# Design review of a nanobody against a bacterial PIN domain-containing protein

Target sequence: MKLLLDTHILIWLIAGSEKLNKTARYAIEDENNSLYFSIASLWEITIKISLGKLELGMSLEQIMTNFILPSGLRILPIHISHLSVLEDLPFHHRDPFDRMLVSQAISESLTLISEDEVFGEYAVKTLW

Starting nanobody, numbered sequentially along the chain: QVQLQESGGGLVQPGGSLRLSCAASRFRFFVAAMSWVRQAPGEGREWVSGINTMGTITDYADSVKGRFTIARDNVKNTLYLLMDSLKSDDTAVYYCAKGRGRQPSRDLSELDSWGQGTQVTVSS

Predicted structure:
């Protein structure tokens, strides 16, 4: 499978949190699955750190060097094709980061890993 | 299909040192907490040490604390146990084990995959 992590899943992986459920953990563990996260998720994380609303105990540079690069997670940039999908996306969320993740998952045929059941209301495959 | 393969065991004198390695494959190593467990002849399995996914939290059995160091290399998918000041009581088969969770657990039922083990013998 090609898996796209939502922002909370990415945070929980970085932090080593037990909040990751068994289904998501096994899907992420499986080397046959390709793992992606969006540059939009890093942007959201960076905003939360700058506002003092998220503490990871690491700088962004440390997250990249000590977690992202060794993990083999792939960064998904934002392309115009993703924005074309976003333009017509129904408003089940108001959060622009969540809407971008859905649009990228639809455009790139990715399965979205997220505990948020609202993602199931879009034409996107979800896993939790 | 998880594969764990221990190496680095052997015969060593009391007070000596060994470094055990465990090569992990067929799963993404970075998502799982890891443990070392040992079994002395005629005894049950004893949890020795554990490490969380990122290597930022470690835990040790009282019998080895201060003498053993657990570490992991998530680039090489390898778990290590550095054993210093070895005693005859440390003679055992040492197993690498994968946790179900992301934090170390002393509860052996939380370990879902095991290696074949490597023999460590400490004798004068």
């Amino acid at each position: 499978m090609k898996l796209l992590l939502d922002t909370h899943i990415l945070i929980w992986l970085i932090a080593g949190s037990e909040k990751l459920n068994k289904t998501a953990r096994y899907a992420i563990e499986d080397e046959n699955n390709s793992l992606y996260f969006s540059i939009a998720s890093l942007w959201e994380i960076t905003i939360k750190i700058s506002l003092g609303k998220l503490e990871l105990g690491m700088s962004l540079e440390q997250i990249m060097t000590n977690f992202i690069l060794p993990s083999g997670l792939r960064i998904l940039p934002i392309h115009i094709s993703h924005l074309s999908v976003l333009e017509d996306l129904p408003f089940h969320h108001r959060d622009p980061f969540d809407r971008m993740l859905v649009s990228q998952a639809i455009s790139e045929s990715l399965t979205l890993i997220s505990e948020d059941e609202v993602f199931g209301e879009y034409a996107v495959k979800t896993l939790w | 299909q998880v594969q764990l393969q221990e190496s680095g065991g052997g015969l060593v004198q009391p007070g000596g040192s060994l470094r055990l390695s465990c090569a992990a494959s067929r799963f993404r190593f970075f998502v799982a907490a890891m443990s070392w467990v040992r079994q002395a002849p005629g005894e049950g399995r004893e949890w020795v040490s554990g490490i969380n996914t990122m290597g930022t939290i470690t835990d040790y059995a009282d019998s080895v604390k201060g003498r053993f160091t657990i570490a992991r290399d998530n680039v090489k998918n390898t778990l290590y146990l550095l054993m210093d000041s070895l005693k005859s009581d440390d003679t055992a088969v040492y197993y690498c084990a994968k946790g179900r969770g992301r934090q170390p657990s002393r509860d052996l039922s939380e370990l879902d995959s095991w290696g074949q083990g490597t023999q460590v013998t400490v004798s004068s």

All structures and binding changes described here were predicted by computation, and none was measured.

1. With M54T in CDR2, the nanobody was predicted to be a tighter partner for the target. Met54 had rested against target Phe67, whereas the shorter threonine only grazed target Ile14, Ala15 and Gly16. CDR3 shifted as well: Arg102 left target Leu13 and met Arg25, and Gln103 moved its hydrogen bond from the target's Gly16 backbone to Glu18. A compact residue may have let the loops settle better, though the contacts gave no clear cause. M54T was carried forward.

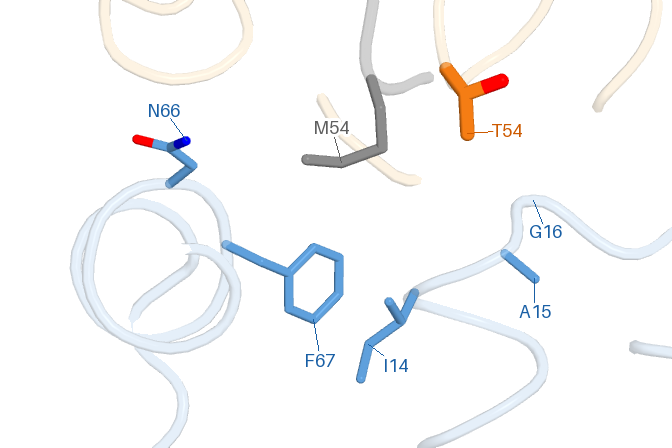
M54T beside target Ile14, Ala15, Gly16 and Phe67, with the old side chain in gray, the new one in orange and target residues in blue. The close-ups each come from a single predicted structure, whose polar contacts are dashed; some don't hold up in repeat predictions, and the text doesn't count them.

2. Against the best design so far, the CDR3 double mutant K98G and Q103D ranked far lower for predicted binding. Lys98 had formed a salt bridge with target Glu29, and Gln103 a hydrogen bond with target Glu18. The mutant could not be placed reliably on the target. An aspartate may have been repelled by Glu18, and a glycine may have loosened the loop, but their effects could not be separated. Neither was kept.

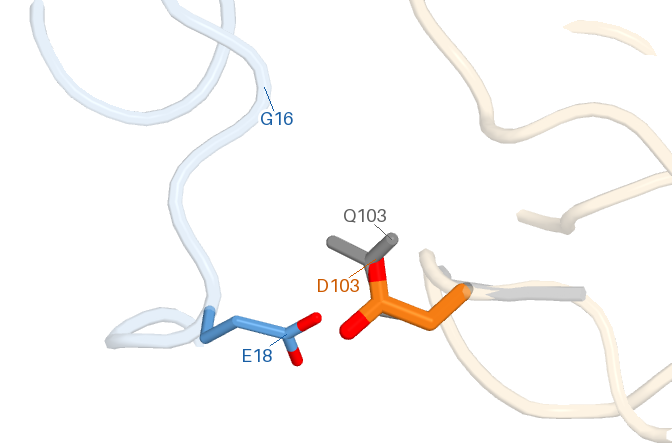
Q103D near target Gly16 and Glu18, with the mutant laid onto the earlier design's pose.

3. In silico, R28N in CDR1 sharply lowered affinity for the target. Arg28 had hydrogen-bonded to the backbone of target Ile28, Asp30 and Asn33 while lying against Glu29, Glu31 and Leu35, and its own backbone had paired with that of Glu29. With asparagine, no dependable bound arrangement emerged. Although polar, asparagine probably lacked the reach and positive charge that suit arginine to a cluster of backbone carbonyls among acidic residues. Arg28 stayed.

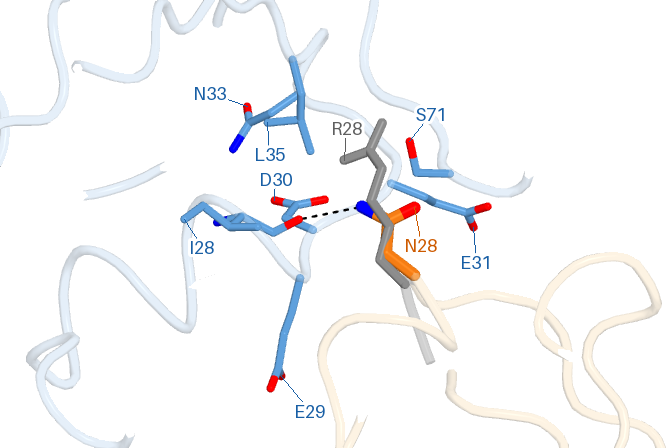
R28N with target Ile28 to Glu31, Asn33 and Leu35.

4. For R28H, the direction of predicted binding was steeply downward. Histidine preserved much of the arginine's arrangement, including the hydrogen bonds to the target backbone at Asp30 and Asn33, but lost the one to Ile28. Nearby, binder Phe27 came off target Glu29, and binder Phe30 exchanged target Leu13 for Leu35. The penalty was large for such modest changes, suggesting that a short, mostly neutral ring could not replace a long, charged side chain. The mutation was dropped.

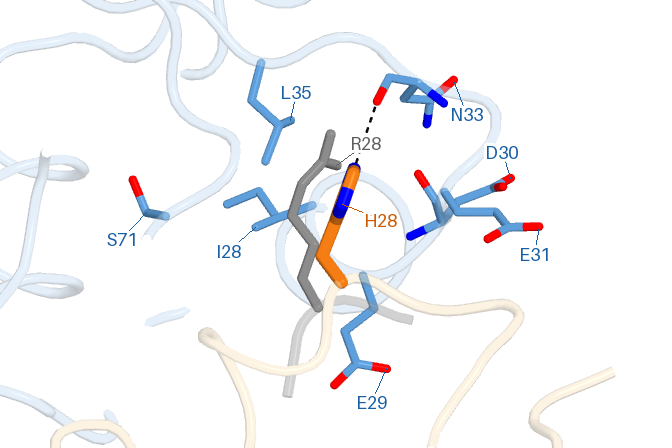
R28H with target Ile28, Glu29, Asp30, Asn33 and Leu35.

5. The computed outcome of K98N in CDR3 was essentially no change in engagement of the target. The salt bridge to target Glu29 disappeared, and asparagine only brushed that residue and Arg25. Meanwhile the backbone of binder Gly99 gained a hydrogen bond to target Arg25, and binder Asp112 gained a salt bridge with Arg25 and a hydrogen bond to target Tyr26. These gains may have offset the loss. The lysine appeared replaceable, but with no advantage to the change it was retained.

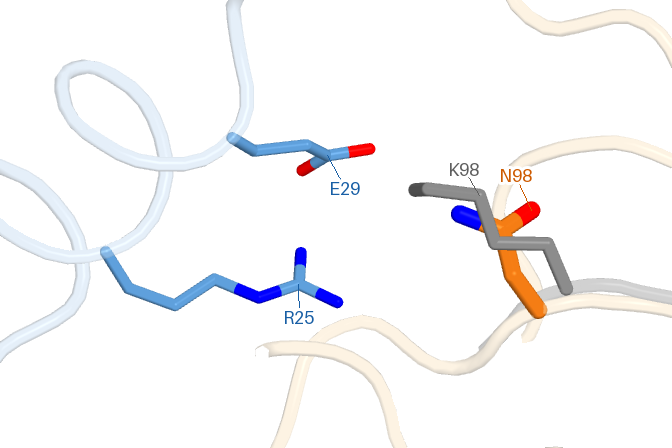
K98N beside target Arg25 and Glu29.

6. With R102M in CDR3, the modelled nanobody became a far tighter partner. Arg102 had lain against target Gly16, Leu20 and Arg25 and hydrogen-bonded to the Ser17 backbone. Methionine gave up that bond, kept the other contacts and added target Leu13. A flexible nonpolar chain plausibly suited the leucines better, while removing a positive charge from beside Arg25. Elsewhere, the backbone of binder Val31 bonded to target Arg25, binder Glu110 formed a salt bridge with target Lys22, and Gln103 returned its hydrogen bond to the target's Gly16 backbone. R102M joined M54T in the best design so far.

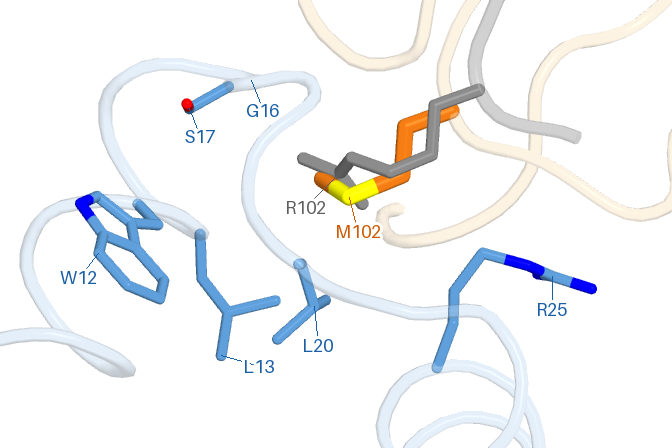
R102M among target Leu13, Gly16, Ser17, Leu20 and Arg25.

7. Compared with the best design so far, the mutant combining A32V in CDR1 and R100Y in CDR3 ranked lower for predicted binding. Valine pressed against target Glu29, which alanine had hardly reached. Tyrosine kept the backbone hydrogen bond to target Arg25 and the contact with Tyr26, but no longer met Lys22. The polar links from binder Val31, Glu110 and Asp112 to these same helix residues were lost. Added bulk may have disturbed the fit, though neither mutation could be blamed alone. Both were discarded.

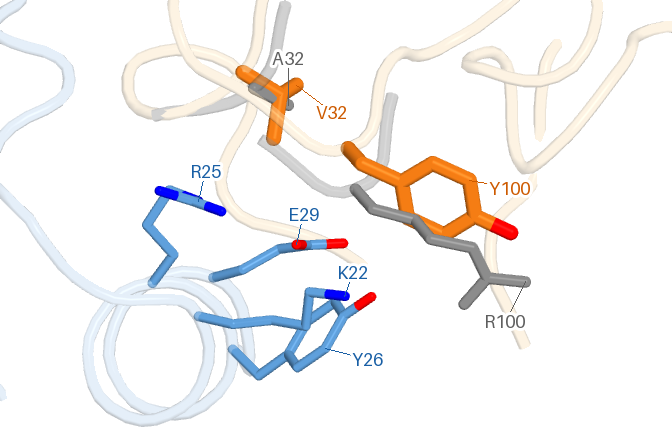
A32V and R100Y with target Lys22, Arg25, Tyr26 and Glu29.

8. In silico, G99N in CDR3 left affinity about where it was. The glycine backbone had hydrogen-bonded to target Arg25, while asparagine made no lasting contact. The backbones of binder Val31 and Arg100 also lost their bonds to Arg25, but binder Lys98 no longer sat close to its like charge. Relief of that repulsion may have balanced the missing bonds. Gly99 was retained.

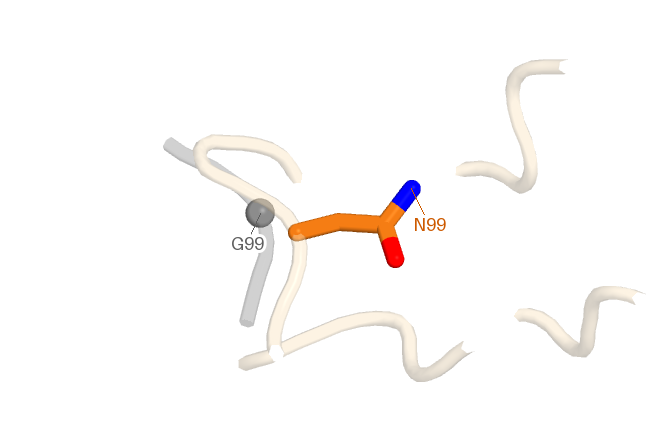
G99N, with no target residue close enough to be drawn.

9. For F27K in CDR1, predicted binding moved sharply downward. Like phenylalanine, lysine lay against target Glu29, and its backbone added a hydrogen bond to target Glu31. However, binder Val31, Glu110 and Asp112 lost their respective links to target Arg25, Lys22 and Tyr26. The aromatic ring may have supported the shape of the binding loops in a way that a complementary charge could not. Phe27 stayed.

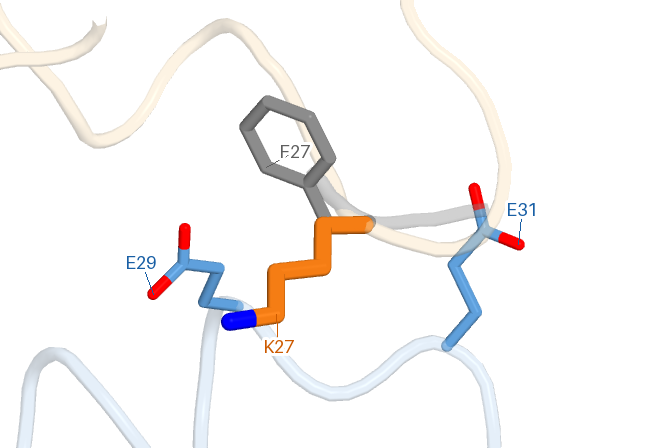
F27K beside target Glu29 and Glu31.

10. With R28L, the nanobody was expected to be a far looser partner. No trustworthy complex was obtained, so the leucine's contacts could not be described. Leucine offers a nonpolar surface, but its side chain cannot donate the hydrogen bonds that Arg28 made to the target backbone at Ile28, Asp30 and Asn33. Hydrophobic contact alone seemed insufficient here, and the mutation was set aside.

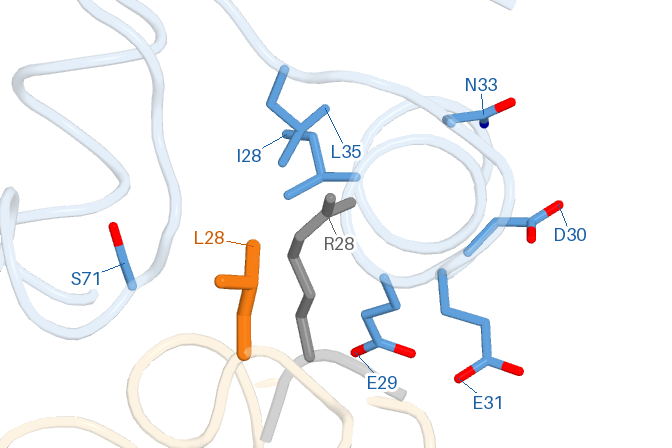
R28L with target Ile28, Asp30, Glu31, Asn33 and Leu35.

11. Set against the best design so far, the mutant carrying R28E in CDR1 and D112R in CDR3 ranked far lower for computed binding. Arg28 had held the target backbone around Asp30, and Asp112 had hydrogen-bonded to target Tyr26. With both charges reversed, the nanobody's position became uncertain. Repulsion between the new glutamate and target Glu29, Asp30 and Glu31 was a likely contributor, but the share due to D112R was unknown. Neither was carried forward.

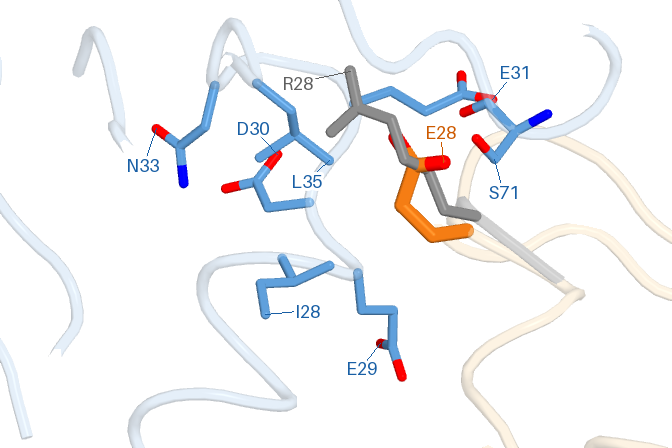
R28E near target Glu29, Asp30, Glu31 and Asn33, with the mutant laid onto the earlier design's pose.

12. In silico, F27E greatly reduced affinity. Where the phenylalanine ring had rested on target Glu29, glutamate brought a like charge. Binder Lys98 also lost its close packing with Glu29, and the links from binder Val31 to target Arg25 and from binder Glu110 to target Lys22 disappeared. Repulsion may have contributed, but since lysine had also fared badly here, loss of the ring was the simpler explanation. Phe27 was again retained.

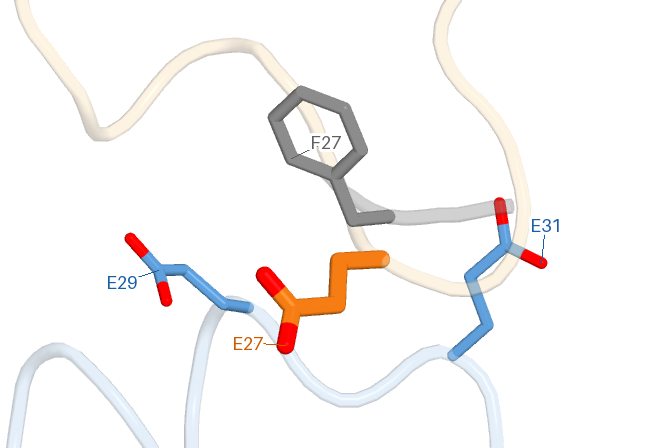
F27E beside target Glu29 and Glu31.

13. The predicted outcome of R100T and G101S together in CDR3 was improved engagement of the target. Threonine kept the backbone hydrogen bond to target Arg25 and the contact with Tyr26, and it hydrogen-bonded to target Lys22, which arginine had only leaned against. Serine, like glycine before it, scarcely reached Arg25. A small neutral hydroxyl may have suited this positive patch better than arginine, and serine may have steadied the loop, but neither was tested alone. Both were carried forward with M54T and R102M.

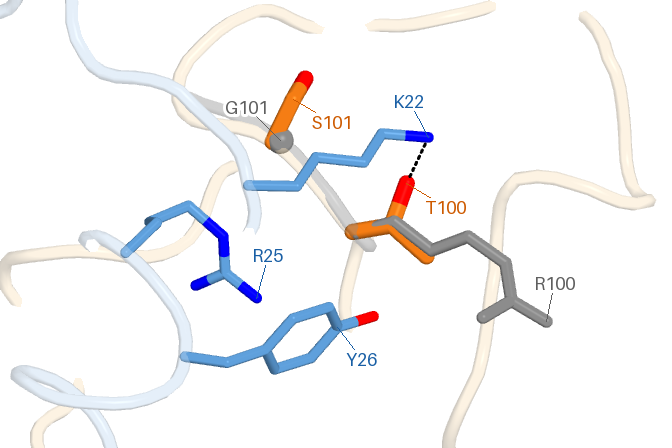
R100T and G101S with target Lys22, Arg25 and Tyr26.

14. For R28K in CDR1 with T54Q in CDR2, the direction of modelled binding was strongly downward. Lysine reproduced the arginine's contacts, including the hydrogen bonds to the target backbone. Glutamine skimmed target Leu13, Ile14 and Phe67, and binder Phe30 traded target Leu13 for Leu35. These contacts did not explain so large a loss. Lysine may have been a poor substitute for arginine's broad, flat end group, or a longer chain at position 54 may have been unfavorable, as methionine had been. Both mutations were dropped.

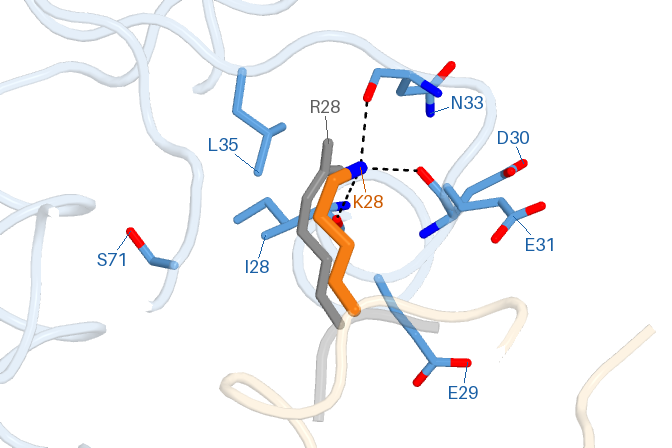
R28K with target Ile28 to Glu31, Asn33 and Leu35.

15. With R26G in CDR1, the nanobody was predicted to hold the target about as tightly as before. Arginine and glycine alike made only glancing contact with target Glu31. Despite the nearby opposite charge, this arginine apparently contributed little from the edge of the interface. The best design so far was left unchanged.

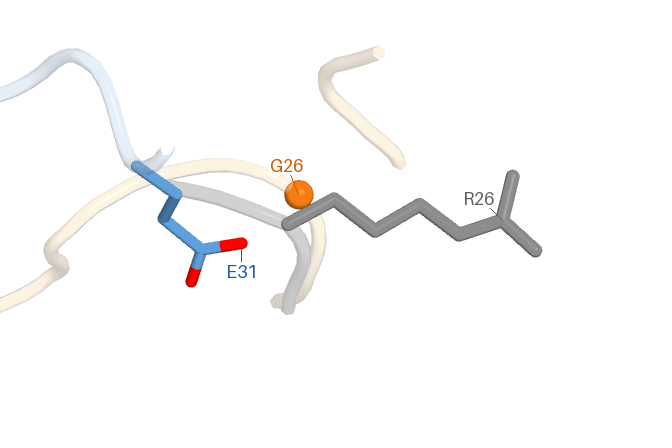
R26G near target Glu31.

16. Benchmarked against the best design so far, the T54V mutant ranked about equally for predicted binding. Valine settled against target Ala15 and Gly16, which threonine had only grazed. The two side chains are similar in size and branching, so the tie suggested that compact shape mattered more at this CDR2 position than the hydroxyl group. Thr54 stayed.

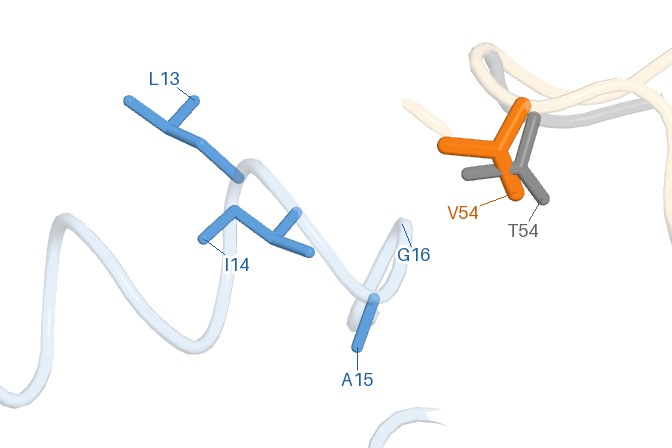
T54V beside target Leu13, Ile14, Ala15 and Gly16.

17. In silico, R28Y lowered affinity by a wide margin. Tyrosine lay along target Glu29, Asp30, Glu31 and Leu35 and kept the hydrogen bonds to the Glu29 and Asn33 backbone, but lost those to Ile28 and Asp30. Binder Phe27 also came away from target Glu29. As with histidine, a ring could occupy the site, yet apparently could not replace arginine's charge and hydrogen bonding. The mutation was not kept.

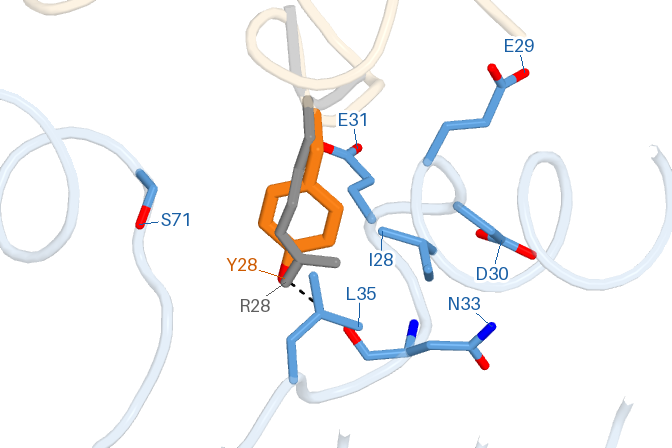
R28Y with target Ile28 to Glu31, Asn33 and Leu35.

The best design overall was mutant 13, which carried M54T, R100T, G101S and R102M. It ranked far above the starting nanobody for predicted binding, and its interface was modelled with confidence.

Final sequence: QVQLQESGGGLVQPGGSLRLSCAASRFRFFVAAMSWVRQAPGEGREWVSGINTTGTITDYADSVKGRFTIARDNVKNTLYLLMDSLKSDDTAVYYCAKGTSMQPSRDLSELDSWGQGTQVTVSS

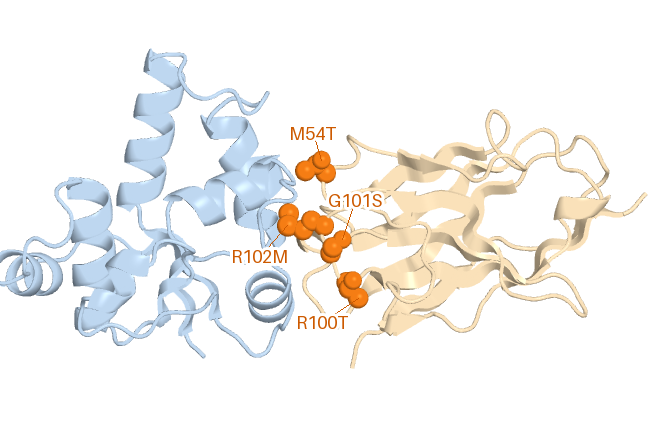
The whole final complex, with the target in pale blue, the binder in pale orange and the side chains that differ from the start as orange spheres.

The predictions favored a binder that gripped this target mainly through CDR1 and CDR3. In CDR1, they called for arginine at position 28 to bond with the target backbone at Ile28, Asp30 and Asn33, and for phenylalanine over either charge at position 27. Binder Phe30 lay on target Leu13, Phe67 and Ser71, binder Val31 on target Ile28 and Glu29, and framework Val75 on target Pro70, although these positions were never varied.

In CDR3, the predictions strongly preferred nonpolar methionine to arginine at position 102, facing target Leu13, Leu20 and Arg25. They also favored the small polar pair Thr100 and Ser101 beside the target helix bearing Lys22, Arg25 and Tyr26. Binder Lys98, Gln103, Glu110 and Asp112 supplied the surrounding polar contacts. In CDR2, position 54 did best with a compact threonine or valine. Glycine at binder position 26 and asparagine at 98 or 99 were tolerated without benefit.

The changes to avoid, on these predictions, were replacing binder Arg28, putting a charge at position 27, and returning to methionine at 54 or arginine at 102. The pairs A32V with R100Y, and K98G with Q103D, were also disfavored.